Interviewer: The surface in question is a patch of beta strands and adjoining loops, mixing aromatic, aliphatic and charged side chains, on a pathogenicity island protein from Bacillales. The binder is a nanobody.

The target sequence is: MQETHYEFNIDDELRKLGLLVGISEEIYYCSISRISTLYLENFGTKWVAWRETYDLQNNKRVSYRTIADGSFELVAARTKNYLNYIKRKQGIK

The starting nanobody is: DVQLVESGGGLVQPGGSLRLSCAASGFTSRRYSMGWFRQAPGKEREFIGAIRVAVGITYYAVSEKGRFTISRDNSKNTLYLQMNSLRPEDTAVYYCAADGGFSFAPGDEVGYGYWGQGTLVTVSS

Designer: Every structure and effect on binding here is a computed estimate, presumably reasonable but never measured. Residues are numbered sequentially along each chain, with no antibody scheme.

Interviewer: The first trial is S33T, in CDR1. The starting design has no reliable placement on the target, so Ser33 has no contacts to describe. Should this count as a gain-of-binding variant?

Designer: Yes, the predicted gain is large, and it becomes the current lead. Thr33 makes no consistent contact with the target, so contacts don't explain the gain. Its branched side chain may help set the shape of the neighbouring loops.

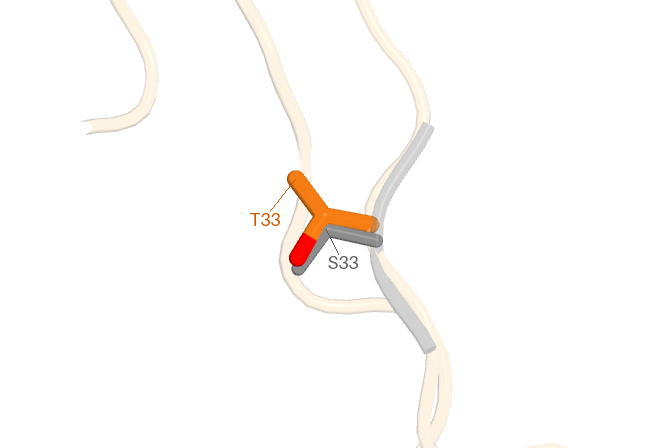
The S33T site, with no target residue near enough to draw; close-ups show the old side chain in gray, the new one in orange and any target residues in blue. The close-ups each come from a single predicted structure, whose polar contacts are dashed; the discussion ignores those that don't recur across predictions.

Interviewer: Next come G107N and V110G, in CDR3. Gly107 forms a backbone-to-backbone hydrogen bond with target Asn59, while Val110 has no regular partner on the target. Good or bad for binding?

Designer: Bad, by the prediction. Asn107 bonds to the backbone of target Asn59 and rests against target Tyr54, and Gly110 stays unengaged. However, binder Ala105 and Asp108 both lose contact with target Lys60. The loop probably shifts, and either edit could be responsible.

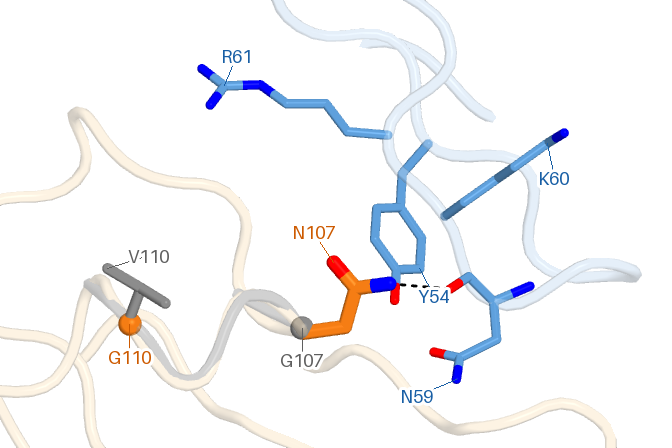
G107N and V110G, with the old binder laid onto the new pose, beside target Tyr54, Asn59, Lys60 and Arg61.

Interviewer: R31N replaces a CDR1 arginine that forms a salt bridge with target Glu41. Is that an upgrade or a downgrade?

Designer: A large predicted downgrade, leaving no dependable binding pose. Asparagine is shorter and neutral, so the likely cause is the loss of a positive charge that can reach the glutamate.

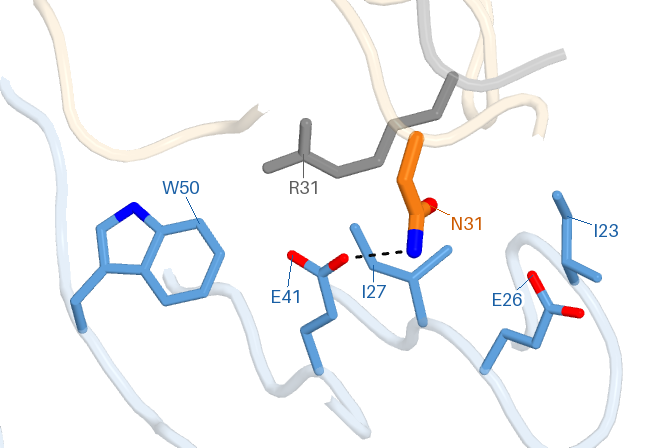
R31N with target Ile23, Glu26, Ile27, Glu41 and Trp50.

Interviewer: In CDR2, Arg52 makes a salt bridge with target Glu52. Is R52T a gain-of-affinity edit?

Designer: No, expected affinity drops sharply, and the nanobody can no longer be placed with confidence. Threonine has neither the charge nor the length of arginine, which suggests this salt bridge is another anchor.

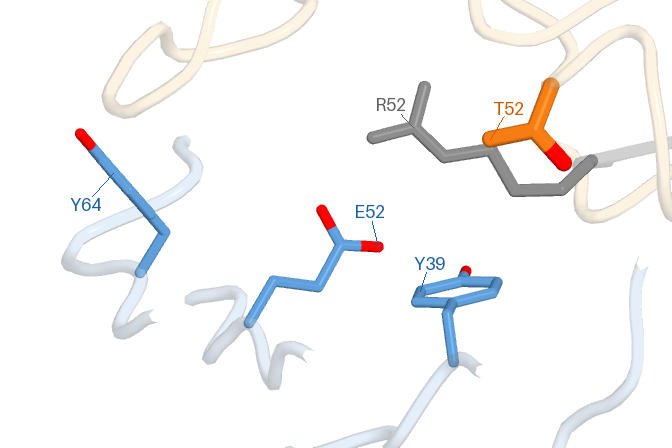
R52T with target Tyr39, Glu52 and Tyr64.

Interviewer: Pro106, in CDR3, lies against target Tyr54. Where does P106V stand relative to the current lead?

Designer: Behind it in predicted binding. Val106 leans on target Val62 instead. Binder Arg31 picks up a salt bridge to target Glu26 and contacts with target Ile27 and Asn42. Meanwhile, binder Phe47 leaves target Asn59, and binder Val55 and Phe102 lose their backbone hydrogen bonds to target Tyr29 and Tyr64. Proline's rigid ring may hold an arrangement that the wider interface depends on.

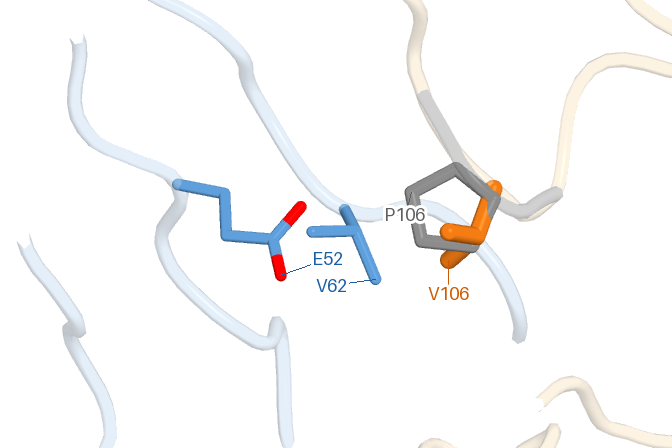
P106V, with the old binder laid onto the new pose, beside target Glu52 and Val62.

Interviewer: R31F changes the arginine paired with target Glu41. Which way does affinity move?

Designer: Steeply downward in the prediction, with no trustworthy pose. Phenylalanine offers bulk and a hydrophobic face but cannot form a salt bridge. Taken with R31N, this points to charge as the important property.

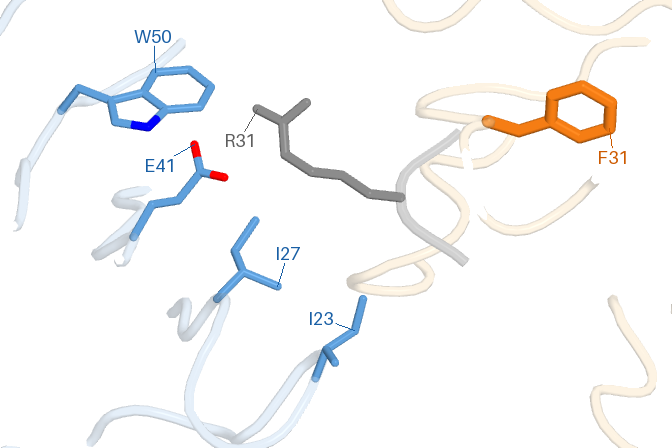
R31F, laid onto the earlier design's pose, with target Ile23, Ile27, Glu41 and Trp50.

Interviewer: S29F and A105E come together. Ser29 in CDR1 grazes target Ile23, and Ala105 in CDR3 nestles against target Lys60, Arg61 and Val62. Does this variant gain binding?

Designer: No, it is predicted to lose a great deal, and no clear pose emerges. Glutamate might seem suited to a lysine and an arginine, but it may not fit where a methyl group sits. Phenylalanine could also disturb CDR1, and the trial cannot separate the two effects.

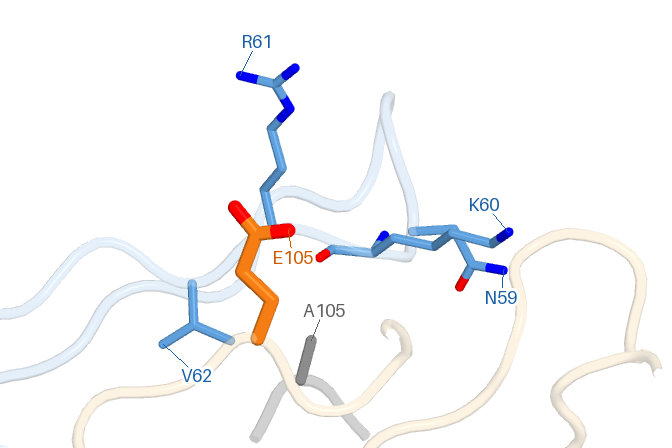
A105E with target Asn59, Lys60, Arg61 and Val62.

Interviewer: What about S29R, at the serine that just brushes target Ile23? Good or bad for binding?

Designer: Very bad, as modelled, and the placement becomes uncertain. So light a contact hardly explains the loss. Both variants with a large residue here fare poorly, so CDR1 may need a small one to keep its shape.

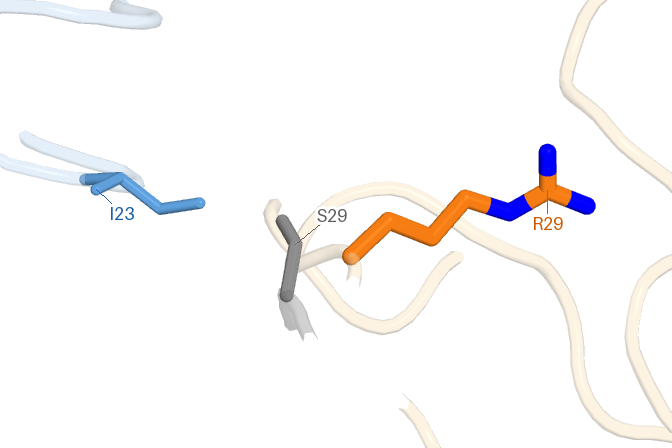
S29R, laid onto the earlier design's pose, with target Ile23.

Interviewer: Now R30G with D108N. Arg30 in CDR1 hydrogen-bonds to the backbone of target Gly22 and lies along target Ile23. Asp108 in CDR3 touches target Lys60. Upgrade or downgrade?

Designer: A large computed downgrade, without a reliable pose. Glycine removes the arginine side chain and loosens the backbone, while asparagine removes a negative charge beside a lysine. Either or both could matter.

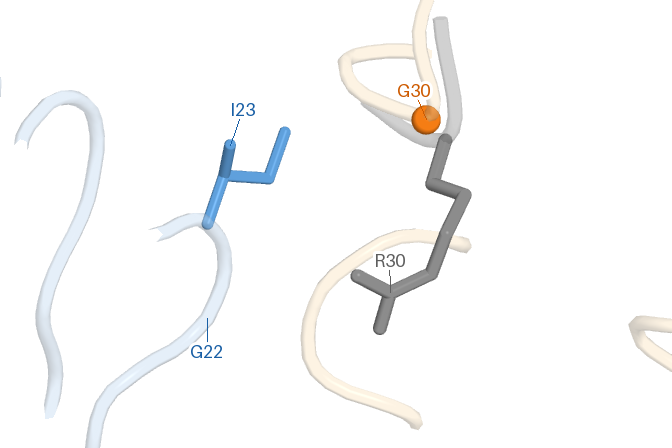
R30G with target Gly22 and Ile23.

Interviewer: A105N alters the alanine sitting against target Lys60, Arg61 and Val62. Does affinity improve?

Designer: No, predicted affinity falls. Of those partners, Asn105 keeps only Lys60. Binder Phe102 and Gly107 lose their hydrogen bonds to target Tyr64 and Asn59, and binder Asp108 comes off target Lys60. A larger, polar side chain seems to push CDR3 out of its close fit.

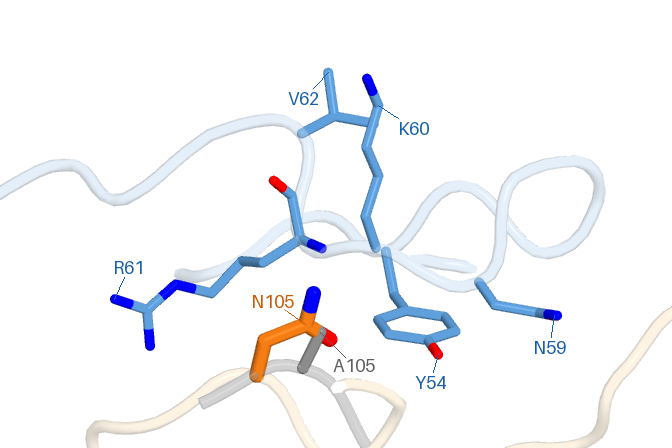
A105N with target Tyr54, Asn59, Lys60, Arg61 and Val62.

Interviewer: Asp99, in CDR3, has no lasting contact with the target. Where does D99S stand against the current lead?

Designer: Far behind in modelled binding, with no convincing pose. Target contacts don't account for that. The aspartate may support the loop from within the nanobody.

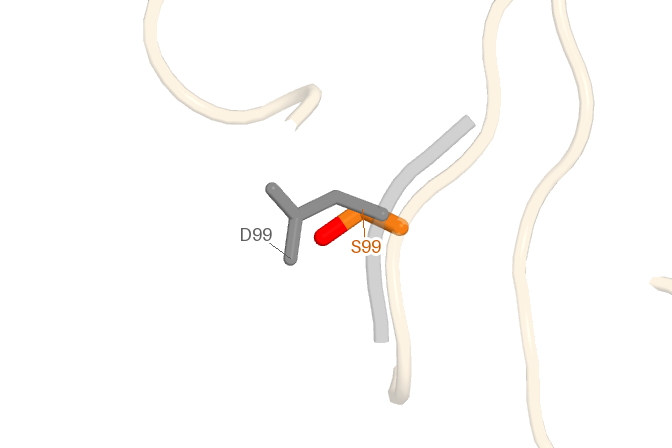
The D99S site, with no target residue near enough to draw.

Interviewer: Thr58, in CDR2, also lacks a consistent target contact. Which direction does affinity take with T58I?

Designer: Upward, according to the prediction, so the current lead now carries S33T and T58I. Ile58 doesn't engage the target either, leaving the gain unexplained by contacts. Isoleucine keeps threonine's branching but is more hydrophobic, and might steady this part of CDR2.

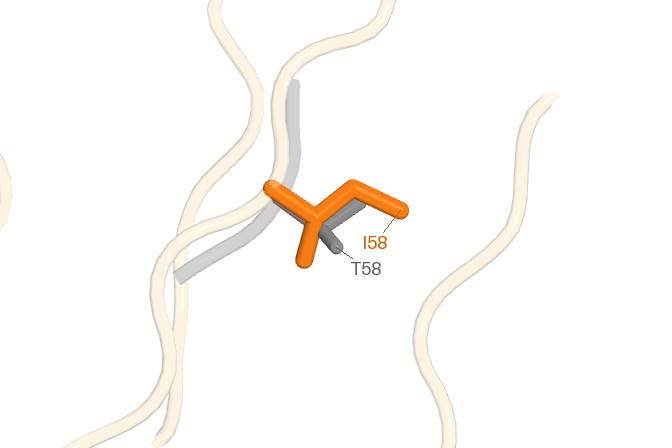
The T58I site, with no target residue within drawing distance.

Interviewer: Ser103, in CDR3, makes glancing contact with target Tyr64. Is S103V a gain-of-binding variant?

Designer: No, the expected loss is large, and the pose is no longer well defined. That faint contact says little about why. Valine removes a hydroxyl and adds a branch next to the backbone, either of which could upset the loop's shape.

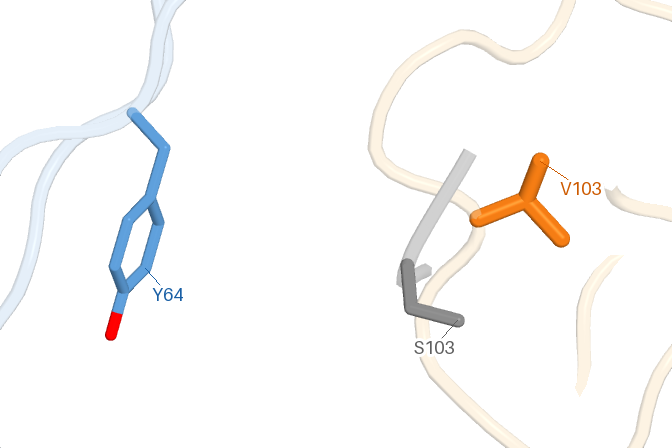
S103V with target Tyr64.

Interviewer: R30I replaces the arginine that bonds to the backbone of target Gly22 and rests on target Ile23. Is that good or bad?

Designer: Very bad for predicted binding, with no credible placement. Isoleucine could offer hydrophobic contact, but its side chain cannot donate a hydrogen bond. Arginine's reach and polar tip probably both count, which also fits the variant containing R30G.

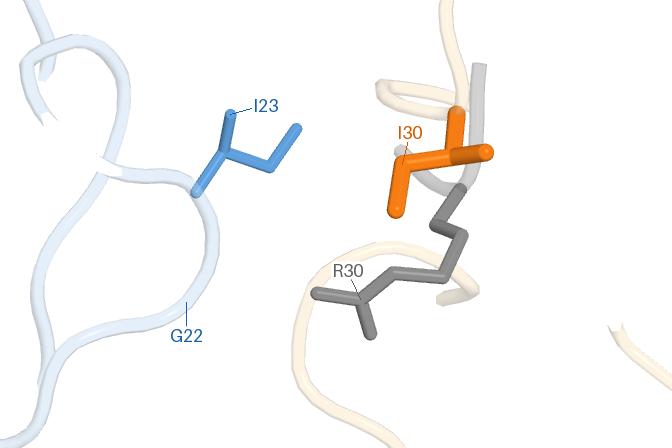
R30I with target Gly22 and Ile23.

Interviewer: G107N now comes alone, at the glycine whose backbone pairs with that of target Asn59. An upgrade or a downgrade?

Designer: A large downgrade, as computed. Asn107 bonds to the backbones of target Asn59 and Lys60, binder Tyr59 gains a hydrogen bond to target Tyr39, and binder Pro106 meets target Val62. But binder Arg30 loses its bond to target Gly22, and binder Phe47 and Val55 lose their packing against target Asn59 and Tyr39. Making room for a side chain here seems to shift the whole nanobody.

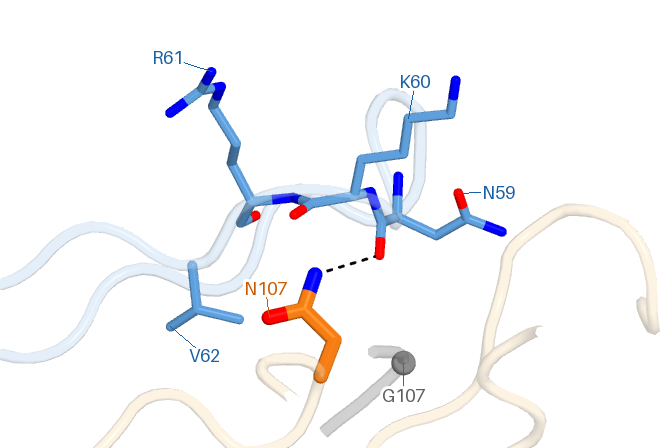
G107N with target Asn59, Lys60, Arg61 and Val62.

Interviewer: A105P puts proline where alanine contacts target Lys60, Arg61 and Val62. Where does it stand relative to the current lead?

Designer: Far behind in expected binding. Pro105 only skims target Val62 and Tyr64, although the binder's own Val62 gains contact with target Asn59. In this sequence, the ring's backbone constraint appears to draw that part of CDR3 away from its partners.

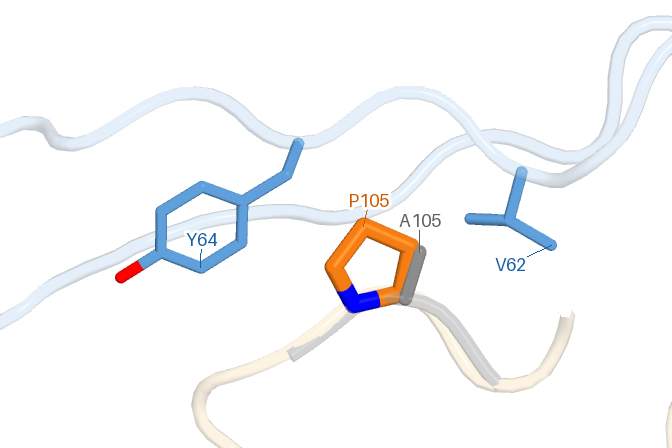
A105P, with the old binder laid onto the new pose, beside target Val62 and Tyr64.

Interviewer: G107F changes the glycine that shares a backbone hydrogen bond with target Asn59. Which way does affinity go?

Designer: Far downward in the prediction, with no secure pose. Every variant replacing this glycine falls behind, so its tiny size or its freedom to adopt unusual backbone angles is probably needed beside the target loop.

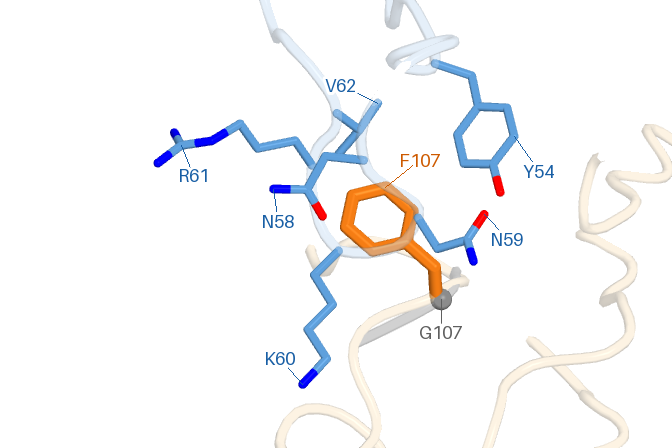
G107F, laid onto the earlier design's pose, with target Tyr54 and Asn58 through Val62.

Interviewer: Ile57, in CDR2, sits against target Tyr29 and Thr37. Is I57G a gain-of-affinity edit?

Designer: No, computed affinity is much reduced, and the binding arrangement becomes doubtful. Glycine removes the hydrophobic side chain covering those strand residues and adds flexibility, which likely weakens the hold of CDR2.

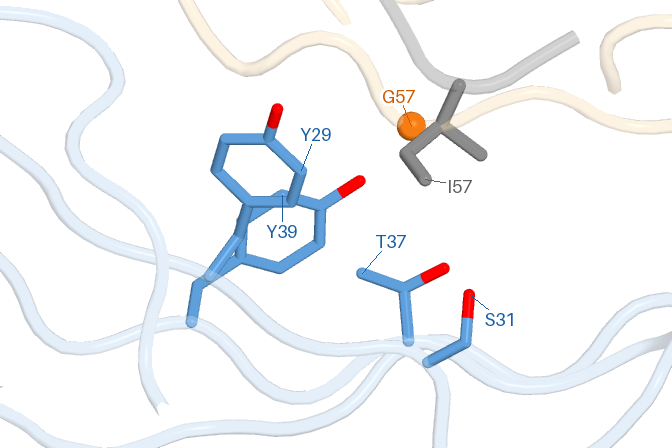
I57G with target Tyr29, Ser31, Thr37 and Tyr39.

Interviewer: R31K and A105P come together. Arg31 pairs with target Glu41, and Ala105 fits against target Lys60, Arg61 and Val62. Should this count as a gain-of-binding variant?

Designer: Yes, it is predicted to gain binding and becomes the current lead. Lys31 keeps the salt bridge and also lies against target Ile27 and Glu41. Pro105 retains the alanine's partners, and binder Pro106 gains contact with target Val62. Since A105P alone does poorly on the same background, lysine may allow a seating in which the proline fits. R31K is never tried alone, so whether the proline adds anything remains unknown.

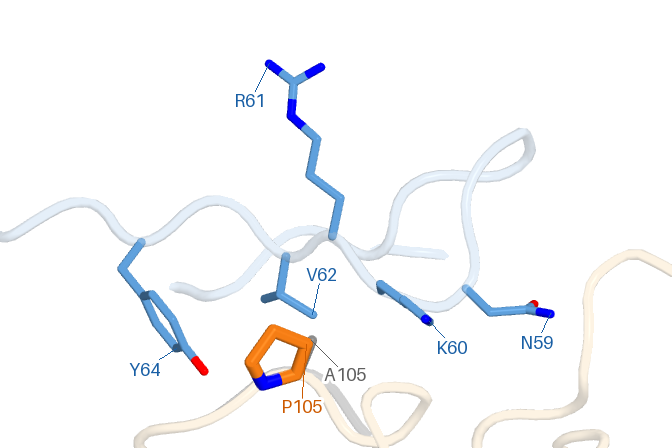
A105P in the paired variant, with target Asn59, Lys60, Arg61, Val62 and Tyr64.

Interviewer: Which design is best overall?

Designer: The one carrying R31K, S33T, T58I and A105P. Its predicted binding is far better than that of the starting design, though confidence in its interface is only moderate.

Its sequence is: DVQLVESGGGLVQPGGSLRLSCAASGFTSRKYTMGWFRQAPGKEREFIGAIRVAVGIIYYAVSEKGRFTISRDNSKNTLYLQMNSLRPEDTAVYYCAADGGFSFPPGDEVGYGYWGQGTLVTVSS

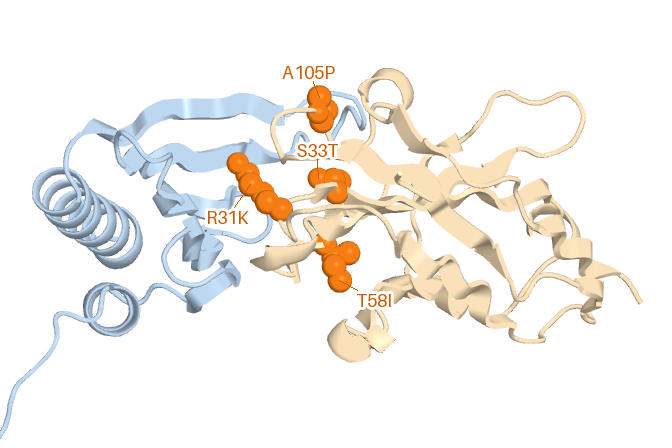
The whole final complex, with the target in pale blue, the binder in pale orange and side chains that differ from the start as orange spheres.

Interviewer: What does this target want from a binder?

Designer: The predictions favor long, positive side chains facing its glutamates: binder Lys31 or Arg31 for target Glu41, and binder Arg52 for target Glu52. They also favor binder Arg30 reaching the backbone of target Gly22, and hydrophobic cover for the strands, with binder Ile57 over target Tyr29 and Thr37. Binder Val55 and Phe102 add to that cover around target Tyr39, though no edit tests them.

Along target Asn59 to Val62, they favor a compact CDR3: alanine at 105, or proline when Lys31 accompanies it, followed by Pro106 and Gly107. Away from direct contact, they prefer binder Thr33 and Ile58, with Asp99 retained.

They argue against removing those positive charges, stripping the side chain from binder position 57, putting a larger polar residue at 105, or adding bulk at 29, 103 or 107. New local contacts are not enough when established ones elsewhere are lost.